The target is a DUF4911 domain-containing protein from Planctomycetota.

Target sequence: MEFQTVGQEKDRFYSRLSMIPGIRPMPSVGDWILLQVARPAEVARRVARKFDATIISVPRHVDGAVRVTVRDPKTNERLLRTLREAVA

Starting antibody Fv, numbered sequentially along each chain: VH: QVQLVESGGGVVQPGRSLRLSCAASGFTFSYDPMHWVRQAPGKGLEWVAIIGRADDDKYYADSVKGRFTISRDNSKNTLHLQMNSLRAEDTAIYYCARVEFFLTPSYLAYAIGVWGQGTTVTVSS VL: QSVLTQPPSVSEAPRQRVTISCSGSSSKFESMYVNWYQQFPGKAPKLLIYYNNQRPSGVSDRFSGSKSGTSASLAISGLQSEDEAYYYCAALDSNRNVWVFGGGTKLTVL

Backbone model:
Amino acid sequence: MEFQTVGQEKDRFYSRLSMIPGIRPMPSVGDWILLQVARPAEVARRVARKFDATIISVPRHVDGAVRVTVRDPKTNERLLRTLREAVA
Amino acid sequence: QVQLVESGGGVVQPGRSLRLSCAASGFTFSYDPMHWVRQAPGKGLEWVAIIGRADDDKYYADSVKGRFTISRDNSKNTLHLQMNSLRAEDTAIYYCARVEFFLTPSYLAYAIGVWGQGTTVTVSS
Amino acid sequence: QSVLTQPPSVSEAPRQRVTISCSGSSSKFESMYVNWYQQFPGKAPKLLIYYNNQRPSGVSDRFSGSKSGTSASLAISGLQSEDEAYYYCAALDSNRNVWVFGGGTKLTVL
């Protein structure tokens, strides 16, 4: 396993998100990524059931998007799988 | 205006190598997945490779696995295709390409929608 | 591997309607979304239809797409001589993260 910085993990997570049909990540600063998705409230609800409420939210004043928190690599892998199911 | 410009094509003998480049402008290159698609003379389109934002997030068509390497330099807005062990079957126009997204309340769709004009690779003995 | 099969050519008289089929060899095709491309000789492909039946801005409503089961179709109504081109279907095989193109169909306007 290659040693990674926080910035490297965010780039990896972003890249993997961009490969999921139904998700388009958007550039961001900080420990979160804005994801363009259809049915954002439904997606957020599906993801939140498998994580705590801080992992995903529906931002005010941004249509068609959810915000996900960037965590450790293991959690982000679980998020990738859950998000793939949630947007399907 | 979004532009993709390929370069580096040429005529080479089988077994040799070439490196293709694609210069991108008019969009935030470093965040978008990028593609190579090729078209042999008189033939259809064949997807070759994709690279995501992270350098280790790459996928290849079976016909080129182990011989071609896709890479990108986000600081220079360039995409590359290193083509090793070239074969006659690799003769084609090579296109650099980018996905477009279409969001509606019901779905987020996407398709390869932005193409360069291509660079020609000829592998001939 | 997923394979998309198209007839190699179709032809029809001007002002008529033609359809071009695209069929998938995999059961996964039913859950995939089909895009269509138009390509004139010497030019890069142009996106014509996405998400089975949606037209990008600037594409004539003479072009329409549909998908049912393991088959998709591109229809062109009111055929014009400038519609002579190659037409390709494409789909994303998300389990393998690869795009698959059909073999292409040459449209001839008689």

All structures and effects on binding described here are computed predictions, not laboratory measurements.

## Trial 1: Heavy-chain 101, 108 and 110

Swapping heavy-chain Phe101 to Tyr, Leu108 to Val and Tyr110 to Met, all in CDR-H3, is expected to enhance affinity greatly. Tyr101 still rests against target Arg24 and adds a hydrogen bond to the backbone of target Ser18. Val108 keeps target Gly22 and Ile23, trades Arg24 and Gln36 for Val37, and bonds backbone to backbone with Gly22. Met110 only brushes target Pro21, where the tyrosine sat. The new hydrogen bonds may help, but this trial isolates no swap. All three enter the current lead.

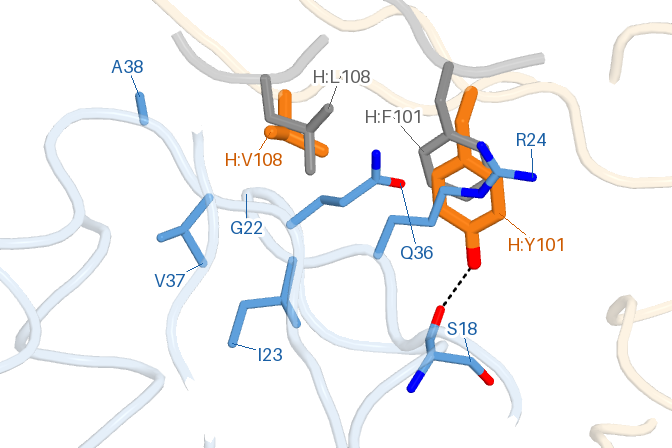
Heavy-chain Leu108 to Val and Phe101 to Tyr near target Ser18, Gly22 and Arg24, with old side chains gray, new ones orange and target residues blue. These views use one predicted model apiece and draw its polar contacts as dashes; only those that persist from model to model count as bonds in the text.

## Trial 2: Heavy-chain 57 and 107, light-chain 97

With heavy-chain Asp57 to Tyr, heavy-chain Tyr107 to Lys and light-chain Asn97 to Leu, the design comes out far behind in the prediction. It cannot be placed reliably on the target. Asp57 in CDR-H2 hydrogen-bonds to target Ser15, while the other two hardly reach the target, so losing that bond is a plausible cause.

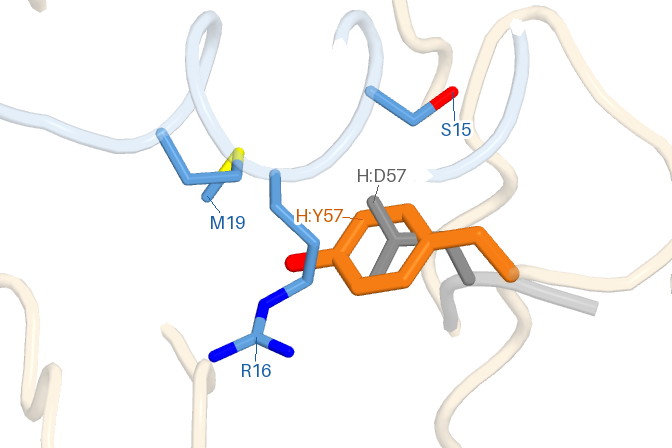
Heavy-chain Asp57 to Tyr beside target Ser15, Arg16 and Met19.

## Trial 3: Heavy-chain 33, light-chain 94

Heavy-chain Pro33 to Ser with light-chain Ser94 to Met is expected to reduce affinity sharply. In the current lead, Pro33 lies against target Ser18, and Ser94 meets target Pro21 and makes a backbone hydrogen bond to target Arg84. No dependable binding mode emerges, perhaps because CDR-H1 loses rigidity or methionine crowds CDR-L3.

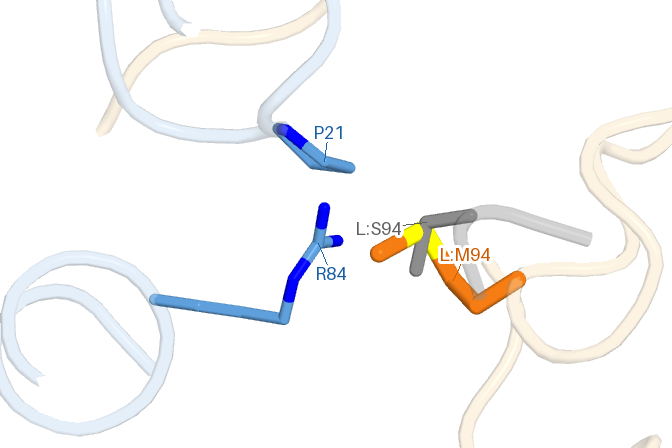
Light-chain Ser94 to Met, overlaid on the earlier pose, near target Pro21 and Arg84.

## Trial 4: Heavy-chain 106

The single swap of heavy-chain Ser106 to Asp comes out ahead in the prediction. Both residues only graze target Ala38 and Arg39, so the contacts do not explain the gain, though the negative charge may attract the arginine. Asp106 joins the current lead.

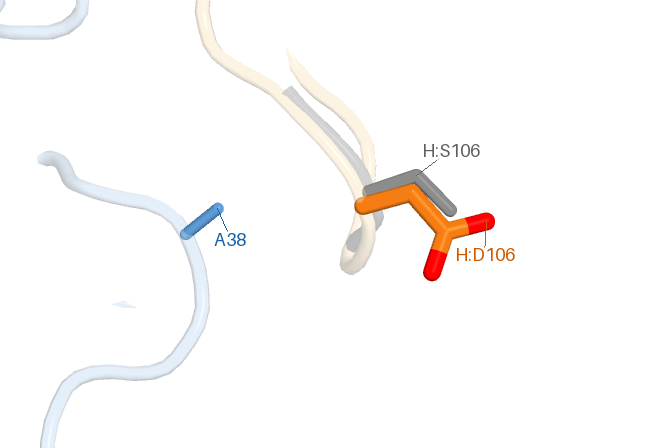
Heavy-chain Ser106 to Asp beside target Ala38.

## Trial 5: Heavy-chain 103, 104 and 108

Changing heavy-chain Leu103 to Val, Thr104 to Val and Val108 to Phe leaves the design far behind in the prediction. The shorter Val103 loses target Arg24 and Gln36, and position 104 has no lasting contact either way. Phe108 reaches those two target residues but lacks the backbone bond to target Gly22, and heavy-chain Tyr101 loses its bond to target Ser18. The bulky ring may unseat the loop.

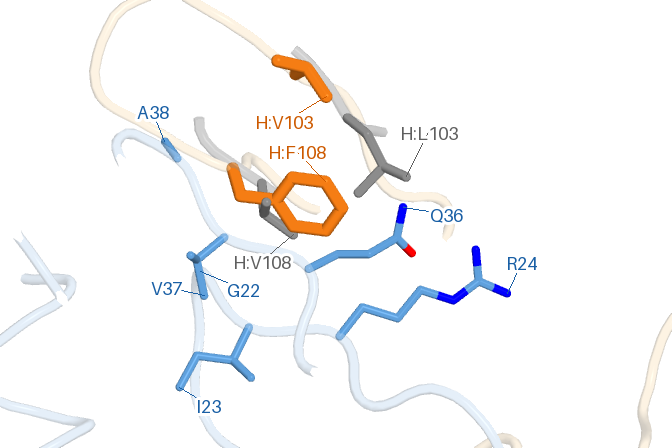
Heavy-chain Val108 to Phe and Leu103 to Val near target Gly22, Arg24 and Gln36.

## Trial 6: Light-chain 33

Light-chain Tyr33 to His leaves predicted affinity about the same. Neither ring engages the target steadily from this CDR-L1 position. Elsewhere, heavy-chain Tyr107 gains target Pro21 and Gly22, while heavy-chain Leu103 and Val108 lose some packing. The swap is not kept.

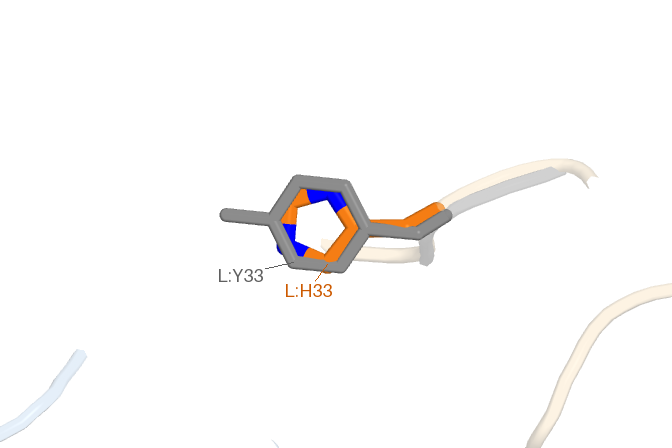
Light-chain Tyr33 to His, with no target residue close enough to draw.

## Trial 7: Heavy-chain 51, 53 and 101

Together, heavy-chain Ile51 to Ala, Arg53 to Ser and Tyr101 to Ser are expected to reduce affinity greatly. Ile51 has little contact to lose, but removing Arg53 costs a salt bridge to target Asp11 and contacts with target Tyr14 and Ser15. The antibody docks differently, with Ser101 against target Arg45 instead of Ser18 and Arg24. The serines are probably too short to hold the original site.

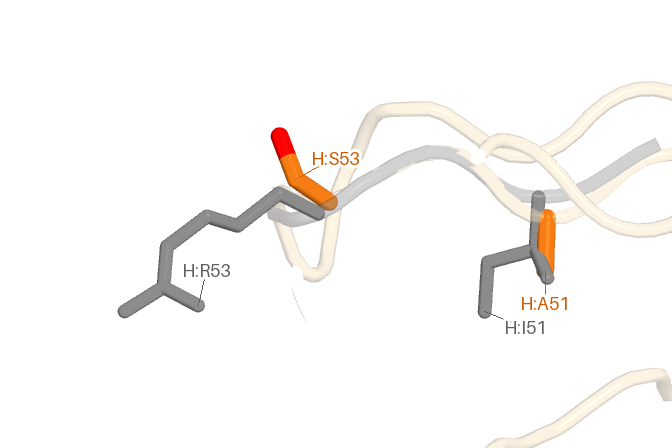
Heavy-chain Arg53 to Ser and Ile51 to Ala, with the old binder overlaid on the new pose and no target residue close enough to draw.

## Trial 8: Heavy-chain 31 and 33

Heavy-chain Tyr31 to Met and Pro33 to Leu come out far behind in the prediction. The original CDR-H1 rings cover target Tyr14 and Pro27 (from Tyr31) and target Ser18 (from Pro33). The variant has no trustworthy pose, suggesting that flexible side chains suit this patch poorly.

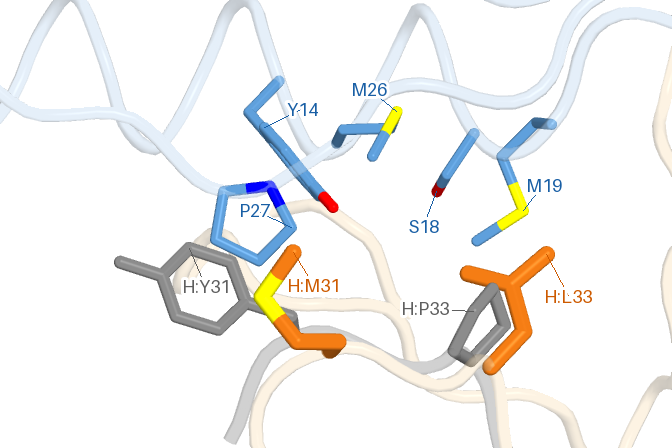
Heavy-chain Pro33 to Leu and Tyr31 to Met, overlaid on the earlier pose, near target Tyr14, Ser18 and Pro27.

## Trial 9: Heavy-chain 108

Returning heavy-chain Val108 to Leu comes out level in the prediction. Leucine keeps target Gly22 and Ile23 but loses Val37 and the Gly22 hydrogen bond. Heavy-chain Tyr101 also loses its bond, while heavy-chain Pro105 gains a backbone bond with target Arg39, possibly compensating. The tie suggests that trial 1 owes more to its other swaps. The current lead keeps Val108.

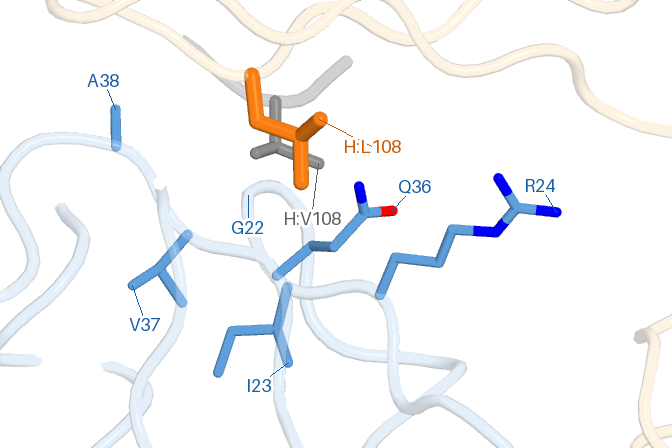
Heavy-chain Val108 to Leu near target Gly22, Ile23 and Val37.

## Trial 10: Light-chain 92

Swapping light-chain Leu92 to Ile is expected to make little difference to affinity. Isoleucine loosens the contact with target Pro21, but heavy-chain Met110 now settles against that proline, which may offset the loss. Leu92 stays.

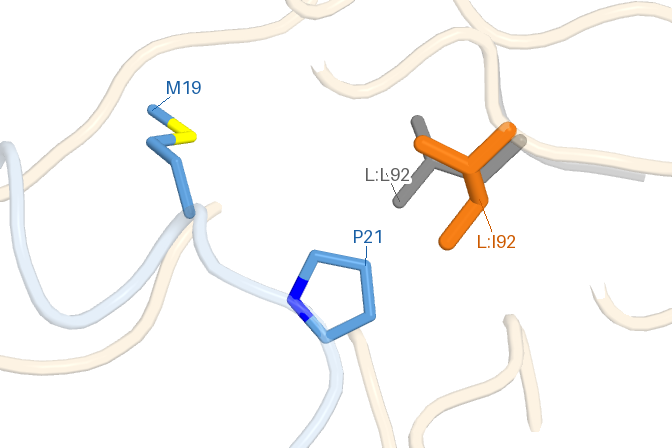
Light-chain Leu92 to Ile beside target Met19 and Pro21.

## Trial 11: Heavy-chain 52, 53 and 106

With heavy-chain Gly52 to Ala, Arg53 to Phe and Asp106 to Ser, expected affinity falls steeply. No reliable complex is predicted. Phenylalanine cannot replace the salt bridge to target Asp11, alanine adds bulk near target Ser15 and Met19, and Ser106 undoes trial 4. Any of these could contribute.

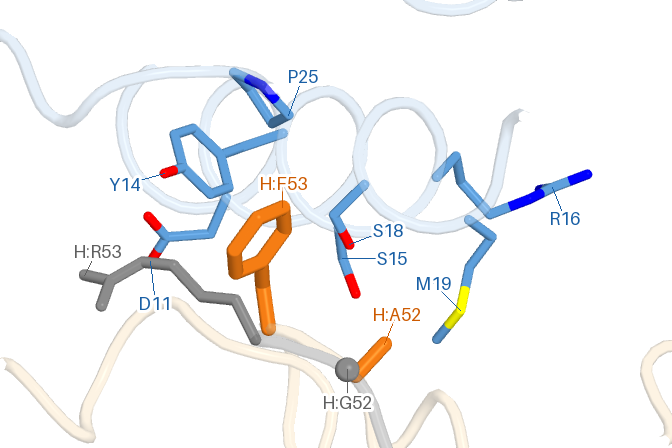
Heavy-chain Arg53 to Phe and Gly52 to Ala, overlaid on the earlier pose, near target Asp11, Tyr14 and Ser15.

## Trial 12: Heavy-chain 31, 101 and 107

Heavy-chain Tyr31 to Asp, Tyr101 to Arg and Tyr107 to Met put the design far behind in the prediction. Its placement is uncertain. Asp31 would lack a ring to lay against target Tyr14 and Pro27, and Arg101 might repel target Arg24. Tyr107 only skims target Ala38, making it a less likely cause.

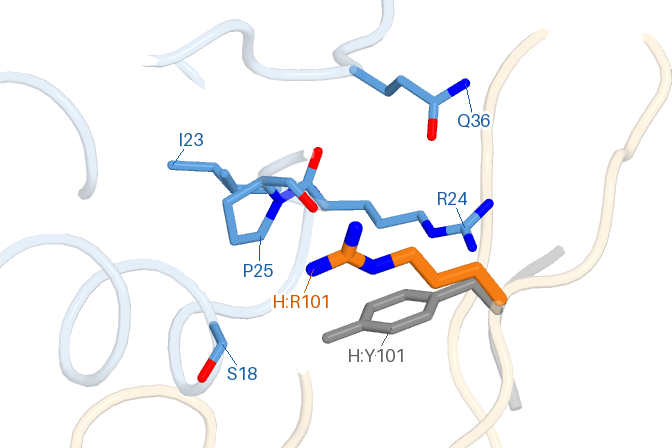
Heavy-chain Tyr101 to Arg, overlaid on the earlier pose, near target Ser18 and Arg24.

## Trial 13: Heavy-chain 99, light-chain 95

Heavy-chain Val99 to Gln with light-chain Asn95 to Ser is expected to enhance affinity. Val99 has no steady partner, whereas the longer, polar glutamine hydrogen-bonds to the backbone of target Ser18. Heavy-chain Met110 also gains packing against target Pro21. Light-chain position 95 stays out of contact, so Gln99 is the likelier contributor, though untested alone. Both swaps enter the current lead.

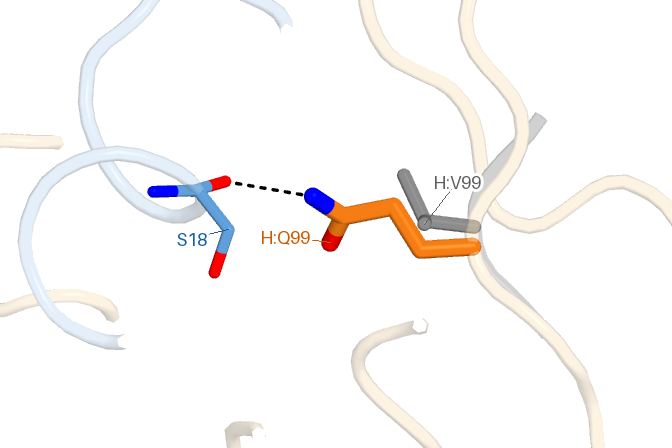
Heavy-chain Val99 to Gln beside target Ser18.

## Trial 14: Heavy-chain 54 and 108

The pair of heavy-chain Ala54 to Gly and Val108 to Ile comes out behind in the prediction. Gly54 keeps the backbone bond to target Ser15, and Ile108 keeps target Gly22 and Val37 while adding Gln36. The contacts do not account for the loss, although glycine may loosen CDR-H2.

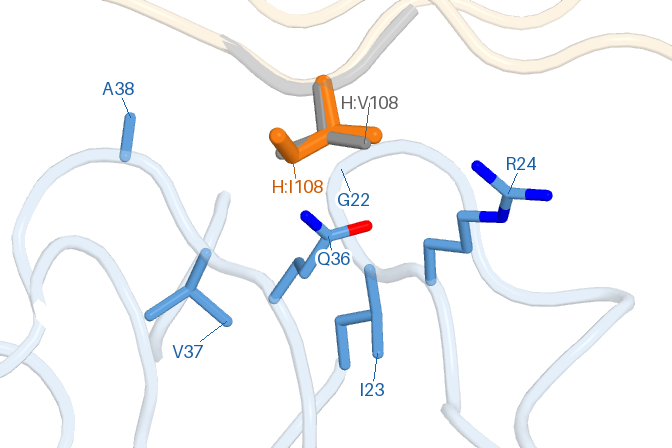
Heavy-chain Val108 to Ile near target Gly22, Gln36 and Val37.

## Trial 15: Heavy-chain 53 and 101

Swapping heavy-chain Arg53 to Asn and Tyr101 to Asn is expected to reduce affinity greatly. The variant finds no convincing pose, plausibly because asparagine offers neither the charge that pairs with target Asp11 nor the ring that lies against target Arg24.

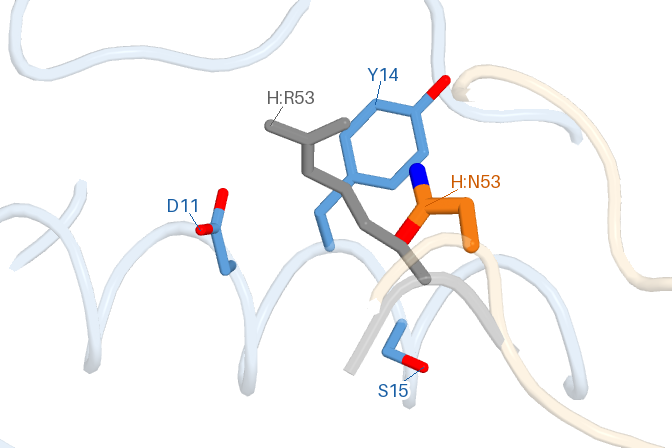
Heavy-chain Arg53 to Asn, overlaid on the earlier pose, near target Asp11, Tyr14 and Ser15.

## The resulting design

The design from trial 13 is the best overall and comes out far ahead of the start in the prediction, with a confidently modelled interface. It carries heavy-chain Gln99, Tyr101, Asp106, Val108 and Met110, plus light-chain Ser95.

Its sequence: VH: QVQLVESGGGVVQPGRSLRLSCAASGFTFSYDPMHWVRQAPGKGLEWVAIIGRADDDKYYADSVKGRFTISRDNSKNTLHLQMNSLRAEDTAIYYCARQEYFLTPDYVAMAIGVWGQGTTVTVSS VL: QSVLTQPPSVSEAPRQRVTISCSGSSSKFESMYVNWYQQFPGKAPKLLIYYNNQRPSGVSDRFSGSKSGTSASLAISGLQSEDEAYYYCAALDSSRNVWVFGGGTKLTVL

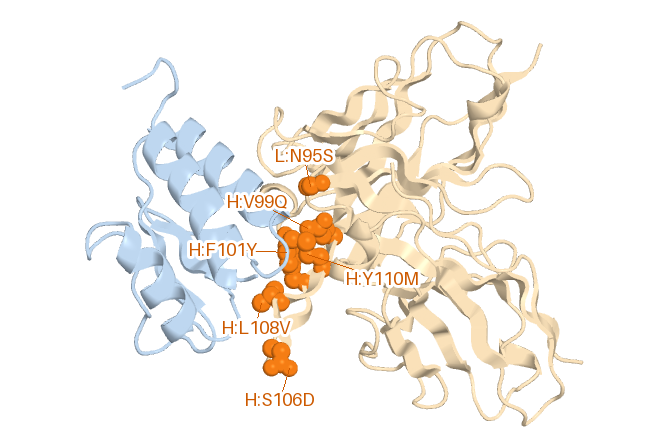
The whole complex, with the target pale blue, the binder pale orange and side chains that differ from the start as orange spheres.

## What this target wants

Along the target helix from Asp11 to Met19, the predictions favor keeping heavy-chain CDR-H1 and CDR-H2 intact: an aromatic ring at 31, proline at 33, a long positive side chain at 53 and a small hydrogen-bonding one at 57.

In heavy-chain CDR-H3, they favor glutamine at 99 and tyrosine at 101 to reach the backbone of target Ser18, leucine at 103 against target Gln36, and an acid at 106 near target Arg39. Valine or leucine suits heavy-chain 108 beside target Gly22. Around target Pro21, they favor nonpolar heavy-chain Met110, leucine or isoleucine at light-chain 92, and small light-chain Ser94.

The predictions disfavor replacing heavy-chain Arg53, removing the rings at heavy-chain 31, 33 or 101, and adding bulky rings at heavy-chain 57 or 108. These cautions come from combined swaps, so the share of each position is inferred.